A methionine lies among helical leucines on the surface of our target, programmed cell death protein 5 from Protostomia, with a glutamate and several glutamines nearby. We approach this site with a 75-residue helical minibinder. Every structure here is predicted, and every verdict on binding is inferred from those structures without measurement.

Target sequence: MADDELQAIRAQRMAAMRQQQQQSQGDPSQAAQKQEDERKQQEDMKNSILSQVLNQSARARLNTIRIAKPEKAAMVENLLVNMARRGQIGGQLGENELKGLLEQVSQQTKQETTVKFDRRRAALDDEDDD

Starting binder: SAERIVERAIRILRRGDGASEALRRLRRLSRRTLRRAQRAVRRVARRMARRSPDPDRVRRAAILLALLIPLALSQ

This is the structural model for those sequences.
């Protein structure tokens, strides 16, 4: 009777097909899920770093600025994260210090935009003594 | 010396409204001096905080200084 060998072959083939079907499903929705999981993980890590280098009131102010001026907030966030990853921030920044930083970032961006049309400088020279 | 520069900048920044003045002074320094100052910030801040009646104010000013130095370098 060849019946027993044929059943064994079919059972082995069905098990292999089931295993292959589970392993070889590379569809676009699975790749998109992995990509979204990586994005969320990176966002969580950034938020964790920011909470380590900003106290609660500074984080609240940054969140408000992120809504109103997202480009300015992103520049400051990148500066903070880069400095924290290099170990150059050894504590938490407060709201007043964040405000001062944001103001300087804004002035630097504005200065690049408004150059060249104010040719008449005041006679005030800024060669300060040290 | 880089340490004296850092100490002066921290004194300016601990006033609470000195970020513009501190950055202006930093921008007049050479890139080599700015890098030396960056390496000295934590050491100088620790020394100043030990002798300050308000060590947290010194630490926060020092953190702000450490962030302003890269801003000065990125001209």

The binder's helix 4 lays I63, L64, L67, P70 and L71 along the target, with L67 against target L79, L80, M83, L93 and L101. Binder R60 forms a salt bridge with target E97, and helix 2 runs past target G100, Q104 and Q108. Each mutant is made from, and compared with, the best design so far, called the incumbent.

## Mutant 1: R27H

Binder R27, on helix 2, hydrogen-bonds to target Q108. Assuming the binder acquires R27H, the complex is predicted to be less stable. Histidine loses that bond and only grazes target R119, probably for lack of reach. The pose shifts, and although binder S20 gains a hydrogen bond to target Q104 and binder R36 a salt bridge to target D130, we keep arginine.

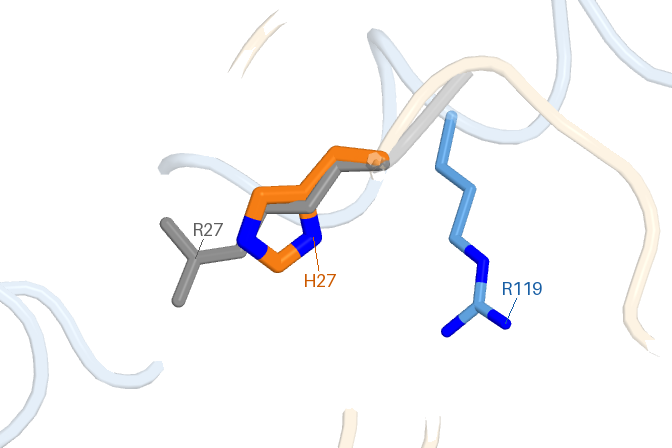
R27H near target R119, with the old binder laid onto the new pose, the old side chain gray, the new one orange and target residues blue. Only one of the repeated predictions is pictured each time, with dashes for its possible hydrogen bonds; the discussion ignores those that don't recur across predictions.

## Mutant 2: R27Y

The same arginine, bonded to target Q108, now becomes tyrosine. Under R27Y, predicted binding is worse. Tyrosine keeps the hydrogen bond and packs against target F117, but the pose moves: binder R42 loses its bond to the backbone of target G87, and binder L68 leaves target Q104. Accommodating the rigid ring may cost more than it earns.

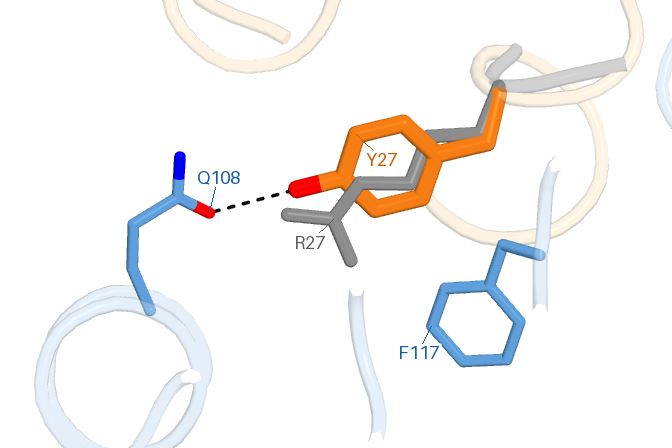
R27Y with target Q108 and F117, the old binder laid onto the new pose.

## Mutant 3: L68M

Binder L68, on helix 4, packs against target Q104. The binder with L68M is expected to bind less avidly than the incumbent. Methionine hardly reaches Q104, while binder R42 loses target G87 and binder L71 loses target V105. Leucine's compact, branched shape seems to seat the helix better.

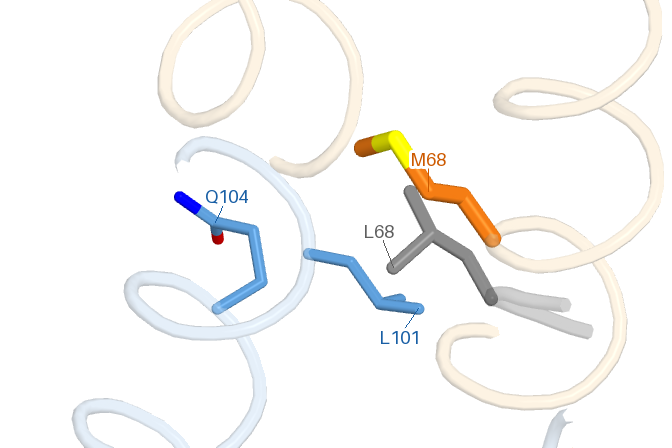
L68M beside target L101 and Q104.

## Mutant 4: L23A and Q38R

Binder L23, on helix 2, packs against target Q104, and binder Q38, on helix 3, brushes target M83 and Q88. Introducing L23A and Q38R increases the predicted affinity, and this mutant becomes the incumbent.

A23 still touches Q104. In the shifted pose, binder S20 and R27 both hydrogen-bond to that glutamine, though binder P70 leaves M83. R38 sits near target R86, a pairing of like charges that offers no obvious benefit. Perhaps alanine lets helix 2 settle closer, but neither mutation is tested alone.

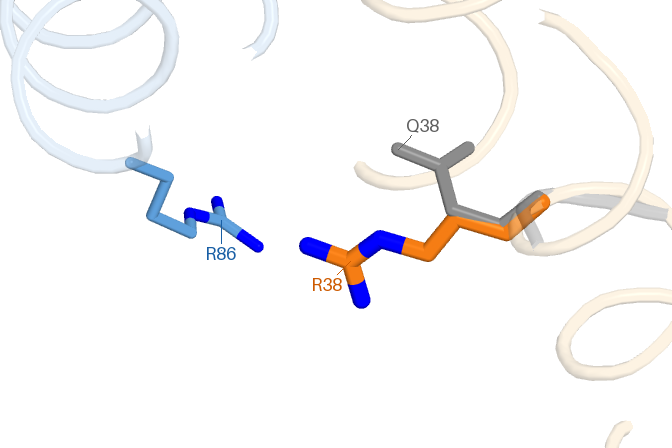
Q38R near target R86, the old binder laid onto the new pose.

## Mutant 5: A23Q and Q75L

Binder A23 rests on target Q104, and Q75, the binder's last residue, lightly touches target Q108. The modelling suggests that A23Q with Q75L severely hinders recognition. No reliable pose emerges. Glutamine may crowd helix 2, or leucine may suit the polar surroundings of the chain end poorly; we cannot separate the two.

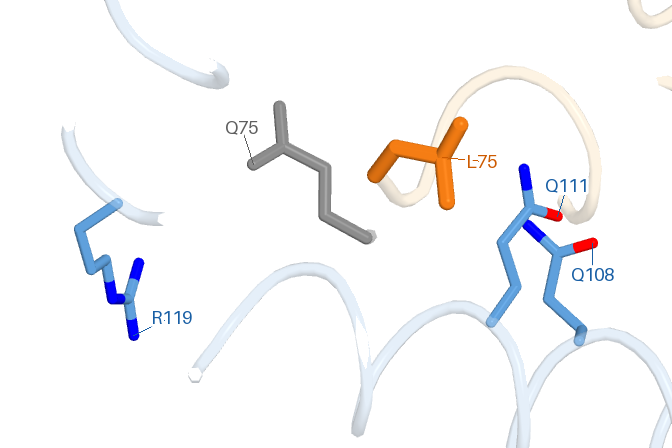
Q75L with target Q108, Q111 and R119.

## Mutant 6: A66N

Binder A66, on helix 4, makes only glancing contact with target M83. Computed binding after A66N deteriorates. Asparagine does pack against M83, and the pose shifts. A likely difficulty is that its polar amide finds no good partner in methionine, and asparagine also favors helices less than alanine does.

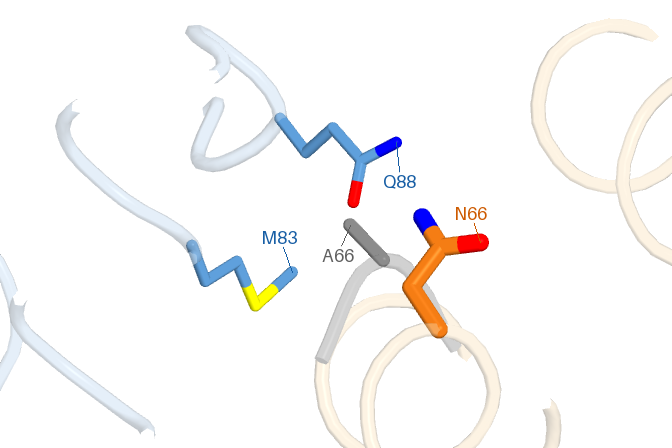
A66N beside target M83 and Q88.

## Mutant 7: L71F

In the incumbent, binder L71 on helix 4 packs against target V105 and Q108. With L71F, the modelled complex is less stable. Phenylalanine keeps those neighbors and also reaches target L79, L101 and Q104, but the binder moves. Touching more residues need not mean fitting better: the ring may be too bulky for the helix to sit as before.

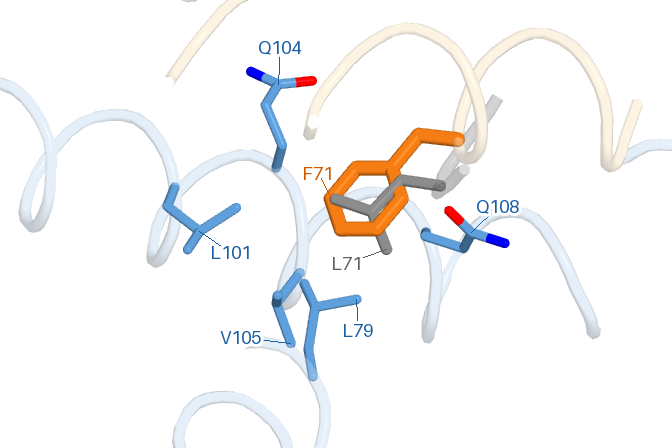
L71F among target L79, L101, Q104, V105 and Q108.

## Mutant 8: L68Q

We return to binder L68, which lies against target Q104. Under L68Q, predicted binding is far worse, and the binder cannot be placed with confidence. A glutamine neighbor evidently does not guarantee that glutamine will suit. Together with L68M, this suggests that both leucine's shape and its nonpolar surface matter.

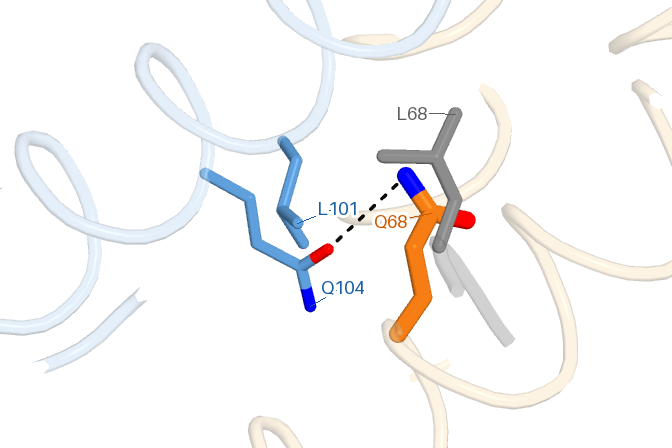
L68Q beside target L101 and Q104.

## Mutant 9: A61K

Binder A61, on helix 4, has no lasting contact with the target. The binder with A61K is predicted to bind more avidly than the incumbent, and replaces it. Lysine packs against target E97 and forms a salt bridge with it, while binder P70 gains contact with target L79. The gain plausibly comes from bringing another positive charge to the glutamate without giving up an existing contact.

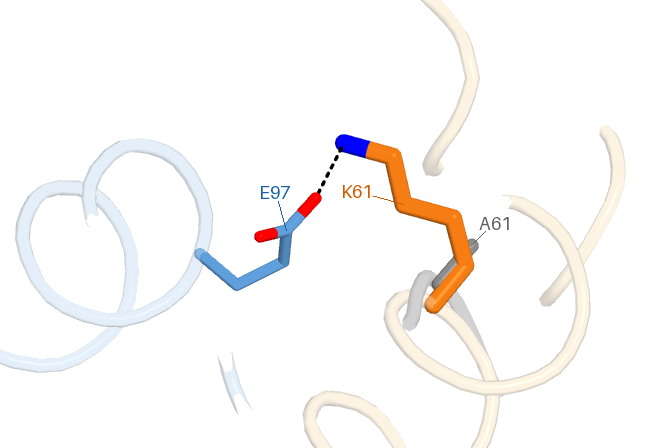
A61K with target E97.

## Mutant 10: A19S and S20P

On helix 2, binder A19 packs against target G100, and binder S20 hydrogen-bonds to target Q104. Introducing A19S and S20P sharply decreases the predicted affinity, leaving no trustworthy pose. Proline removes the hydroxyl at 20 and constrains the backbone, while serine makes 19 more polar. Either or both could be responsible.

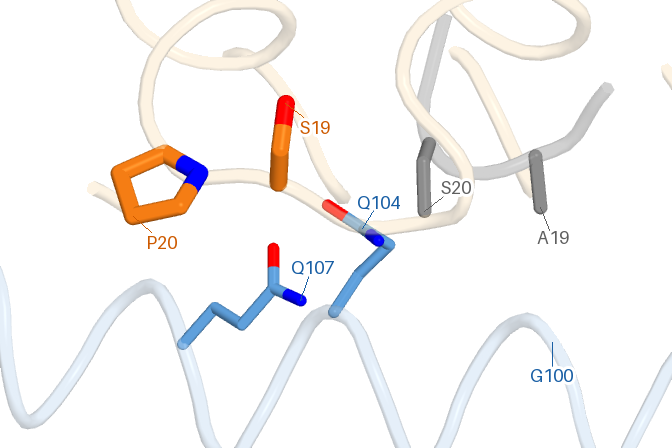
A19S and S20P with target G100, Q104 and Q107, the mutant laid onto the earlier design's pose.

## Mutant 11: L71K

Binder L71 now packs against target Q104, V105 and Q108, and shares a backbone hydrogen bond with Q108. The prediction is that L71K greatly hinders recognition. No dependable complex is found. Lysine would bring a charge against valine, and shedding water from that charge is presumably costly. Given L71F as well, the position appears to prefer a medium-sized hydrophobic residue.

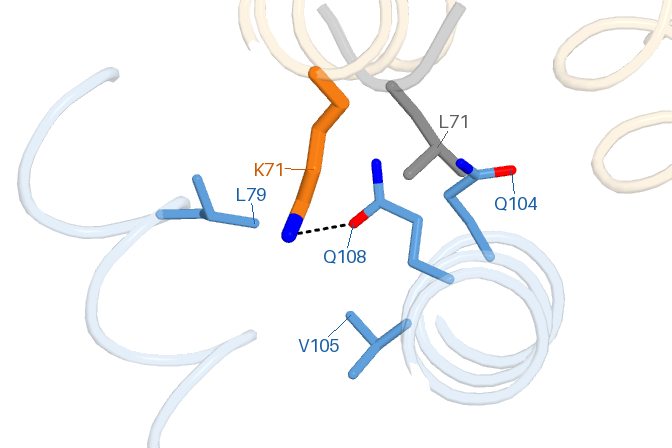
L71K among target L79, Q104, V105 and Q108.

## Mutant 12: L68P

Binder L68, still against target Q104, now becomes proline. Modelled binding after L68P deteriorates drastically, with no settled pose. Besides removing leucine's packing surface, proline cannot donate the backbone hydrogen bond a helix needs, so it probably distorts helix 4, which carries much of the interface.

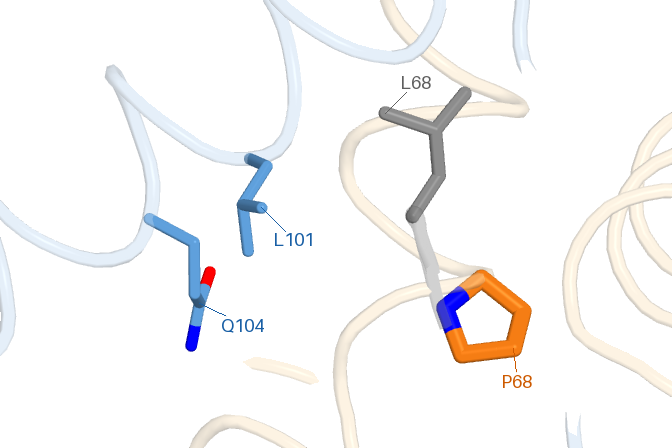
L68P beside target L101 and Q104.

## Mutant 13: R27L

In the present incumbent, binder R27 only skims target Q104 and Q108. Should the binder acquire R27L, the complex is expected to be far less stable. Leucine makes no consistent target contact, and binder P70 loses target L79. These small changes do not explain so large a drop. With histidine and tyrosine also faring worse, we infer that arginine's reach, flexibility or charge matters here.

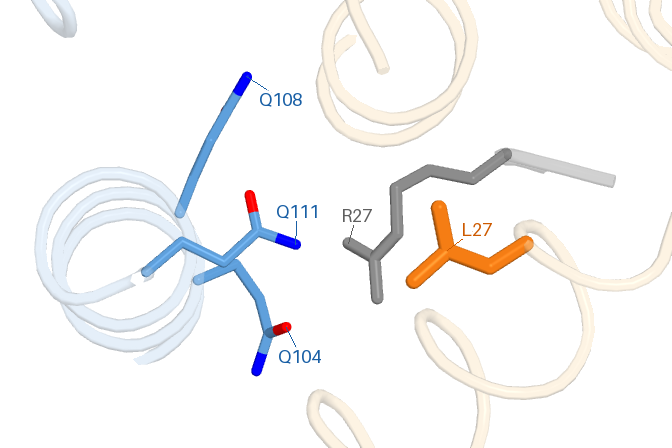
R27L with target Q104, Q108 and Q111.

## Mutant 14: L67Y and Q75D

Binder L67 nestles among target L79, L80, M83, L93 and L101, and binder Q75 packs against target Q108. Under L67Y and Q75D, computed binding is worse.

Tyrosine trades L79 for target I89, and aspartate adds a hydrogen bond to Q108. As the pose shifts, binder P70 moves from L79 to M83, and binder I63 loses M83. A large, polar-tipped ring may fit this hydrophobic patch poorly, but the aspartate could share the blame.

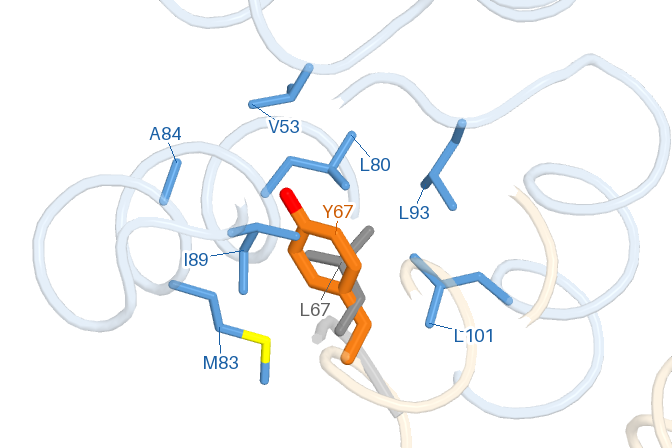
L67Y among target V53, L80, M83, A84, I89, L93 and L101.

## Mutant 15: R60Y and L64M

On helix 4, binder R60 packs against target E97 and forms a salt bridge with it, while binder L64 touches target E97 and L101. The binder with R60Y and L64M is predicted to bind far less avidly than the incumbent. Its placement is too uncertain to read contacts from. Tyrosine cannot form the salt bridge, and methionine may pack differently, but their effects are not isolated.

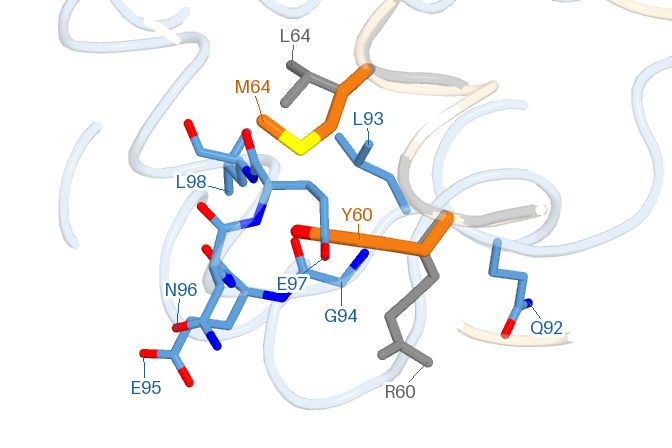
R60Y and L64M with target Q92, L93, G94, E95, N96, E97 and L98, the mutant laid onto the earlier design's pose.

## Mutant 16: A19T

Binder A19, on helix 2, lies against target G100. Introducing A19T increases the predicted affinity, and this mutant becomes the incumbent. Threonine packs against the same glycine, so the contacts alone do not explain the gain. Glycine has no side chain, and threonine's methyl-bearing branch, which alanine and serine both lack, may fill the space above it more snugly.

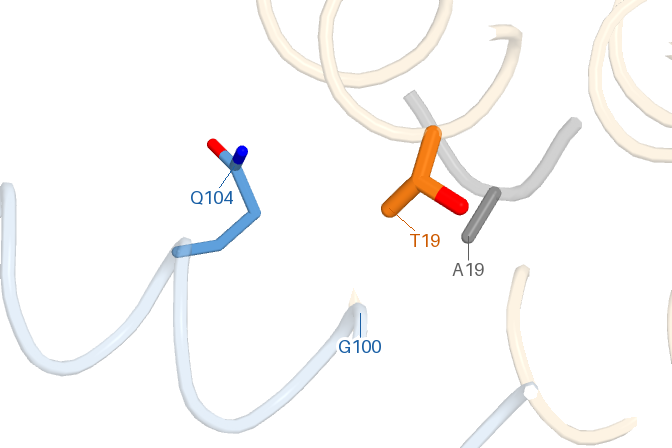
A19T with target G100 and Q104.

## What the target wants

The best design carries A19T, L23A, Q38R and A61K. Its predicted binding is far better than that of the starting binder, and its interface is modelled with confidence.

Final binder: SAERIVERAIRILRRGDGTSEAARRLRRLSRRTLRRARRAVRRVARRMARRSPDPDRVRRKAILLALLIPLALSQ

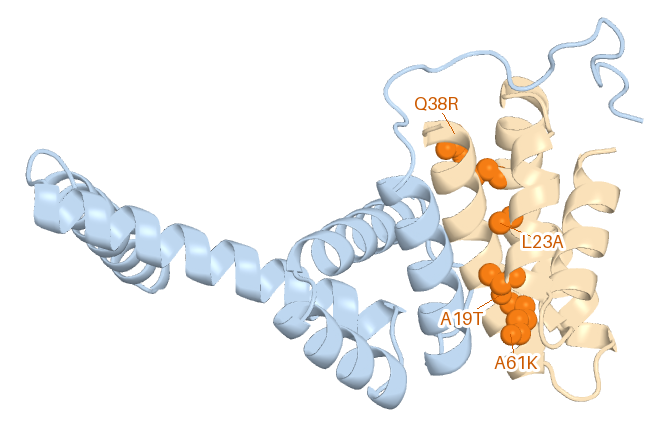
The whole final complex, with the target pale blue, the binder pale orange and side chains that differ from the start as orange spheres.

The predictions favor an intact helix 4 with an aliphatic face. Binder I63, L64 and L67 cover the target's hydrophobic patch around L79, L80, M83, I89, L93 and L101, and binder L68 and L71 extend the packing toward target Q104 and V105. Leucine is preferred over every alternative tried at 68 and 71, and alanine over asparagine at 66.

Around this face, the predictions favor positive residues at binder positions 60 and 61, opposite target E97, with the clearest evidence for K61. On helix 2 they favor threonine at 19 against target G100, and arginine at 27, which joins binder S20 in hydrogen-bonding to target Q104. Alanine at 23 and arginine at 38 are supported only as a pair. In the final model, binder S74 and Q75 add hydrogen bonds to target Q108.

The changes to avoid, by these predictions, are proline within helix 4, polar or charged replacements for its packing leucines, and aromatic rings that gain local contacts while displacing the binder.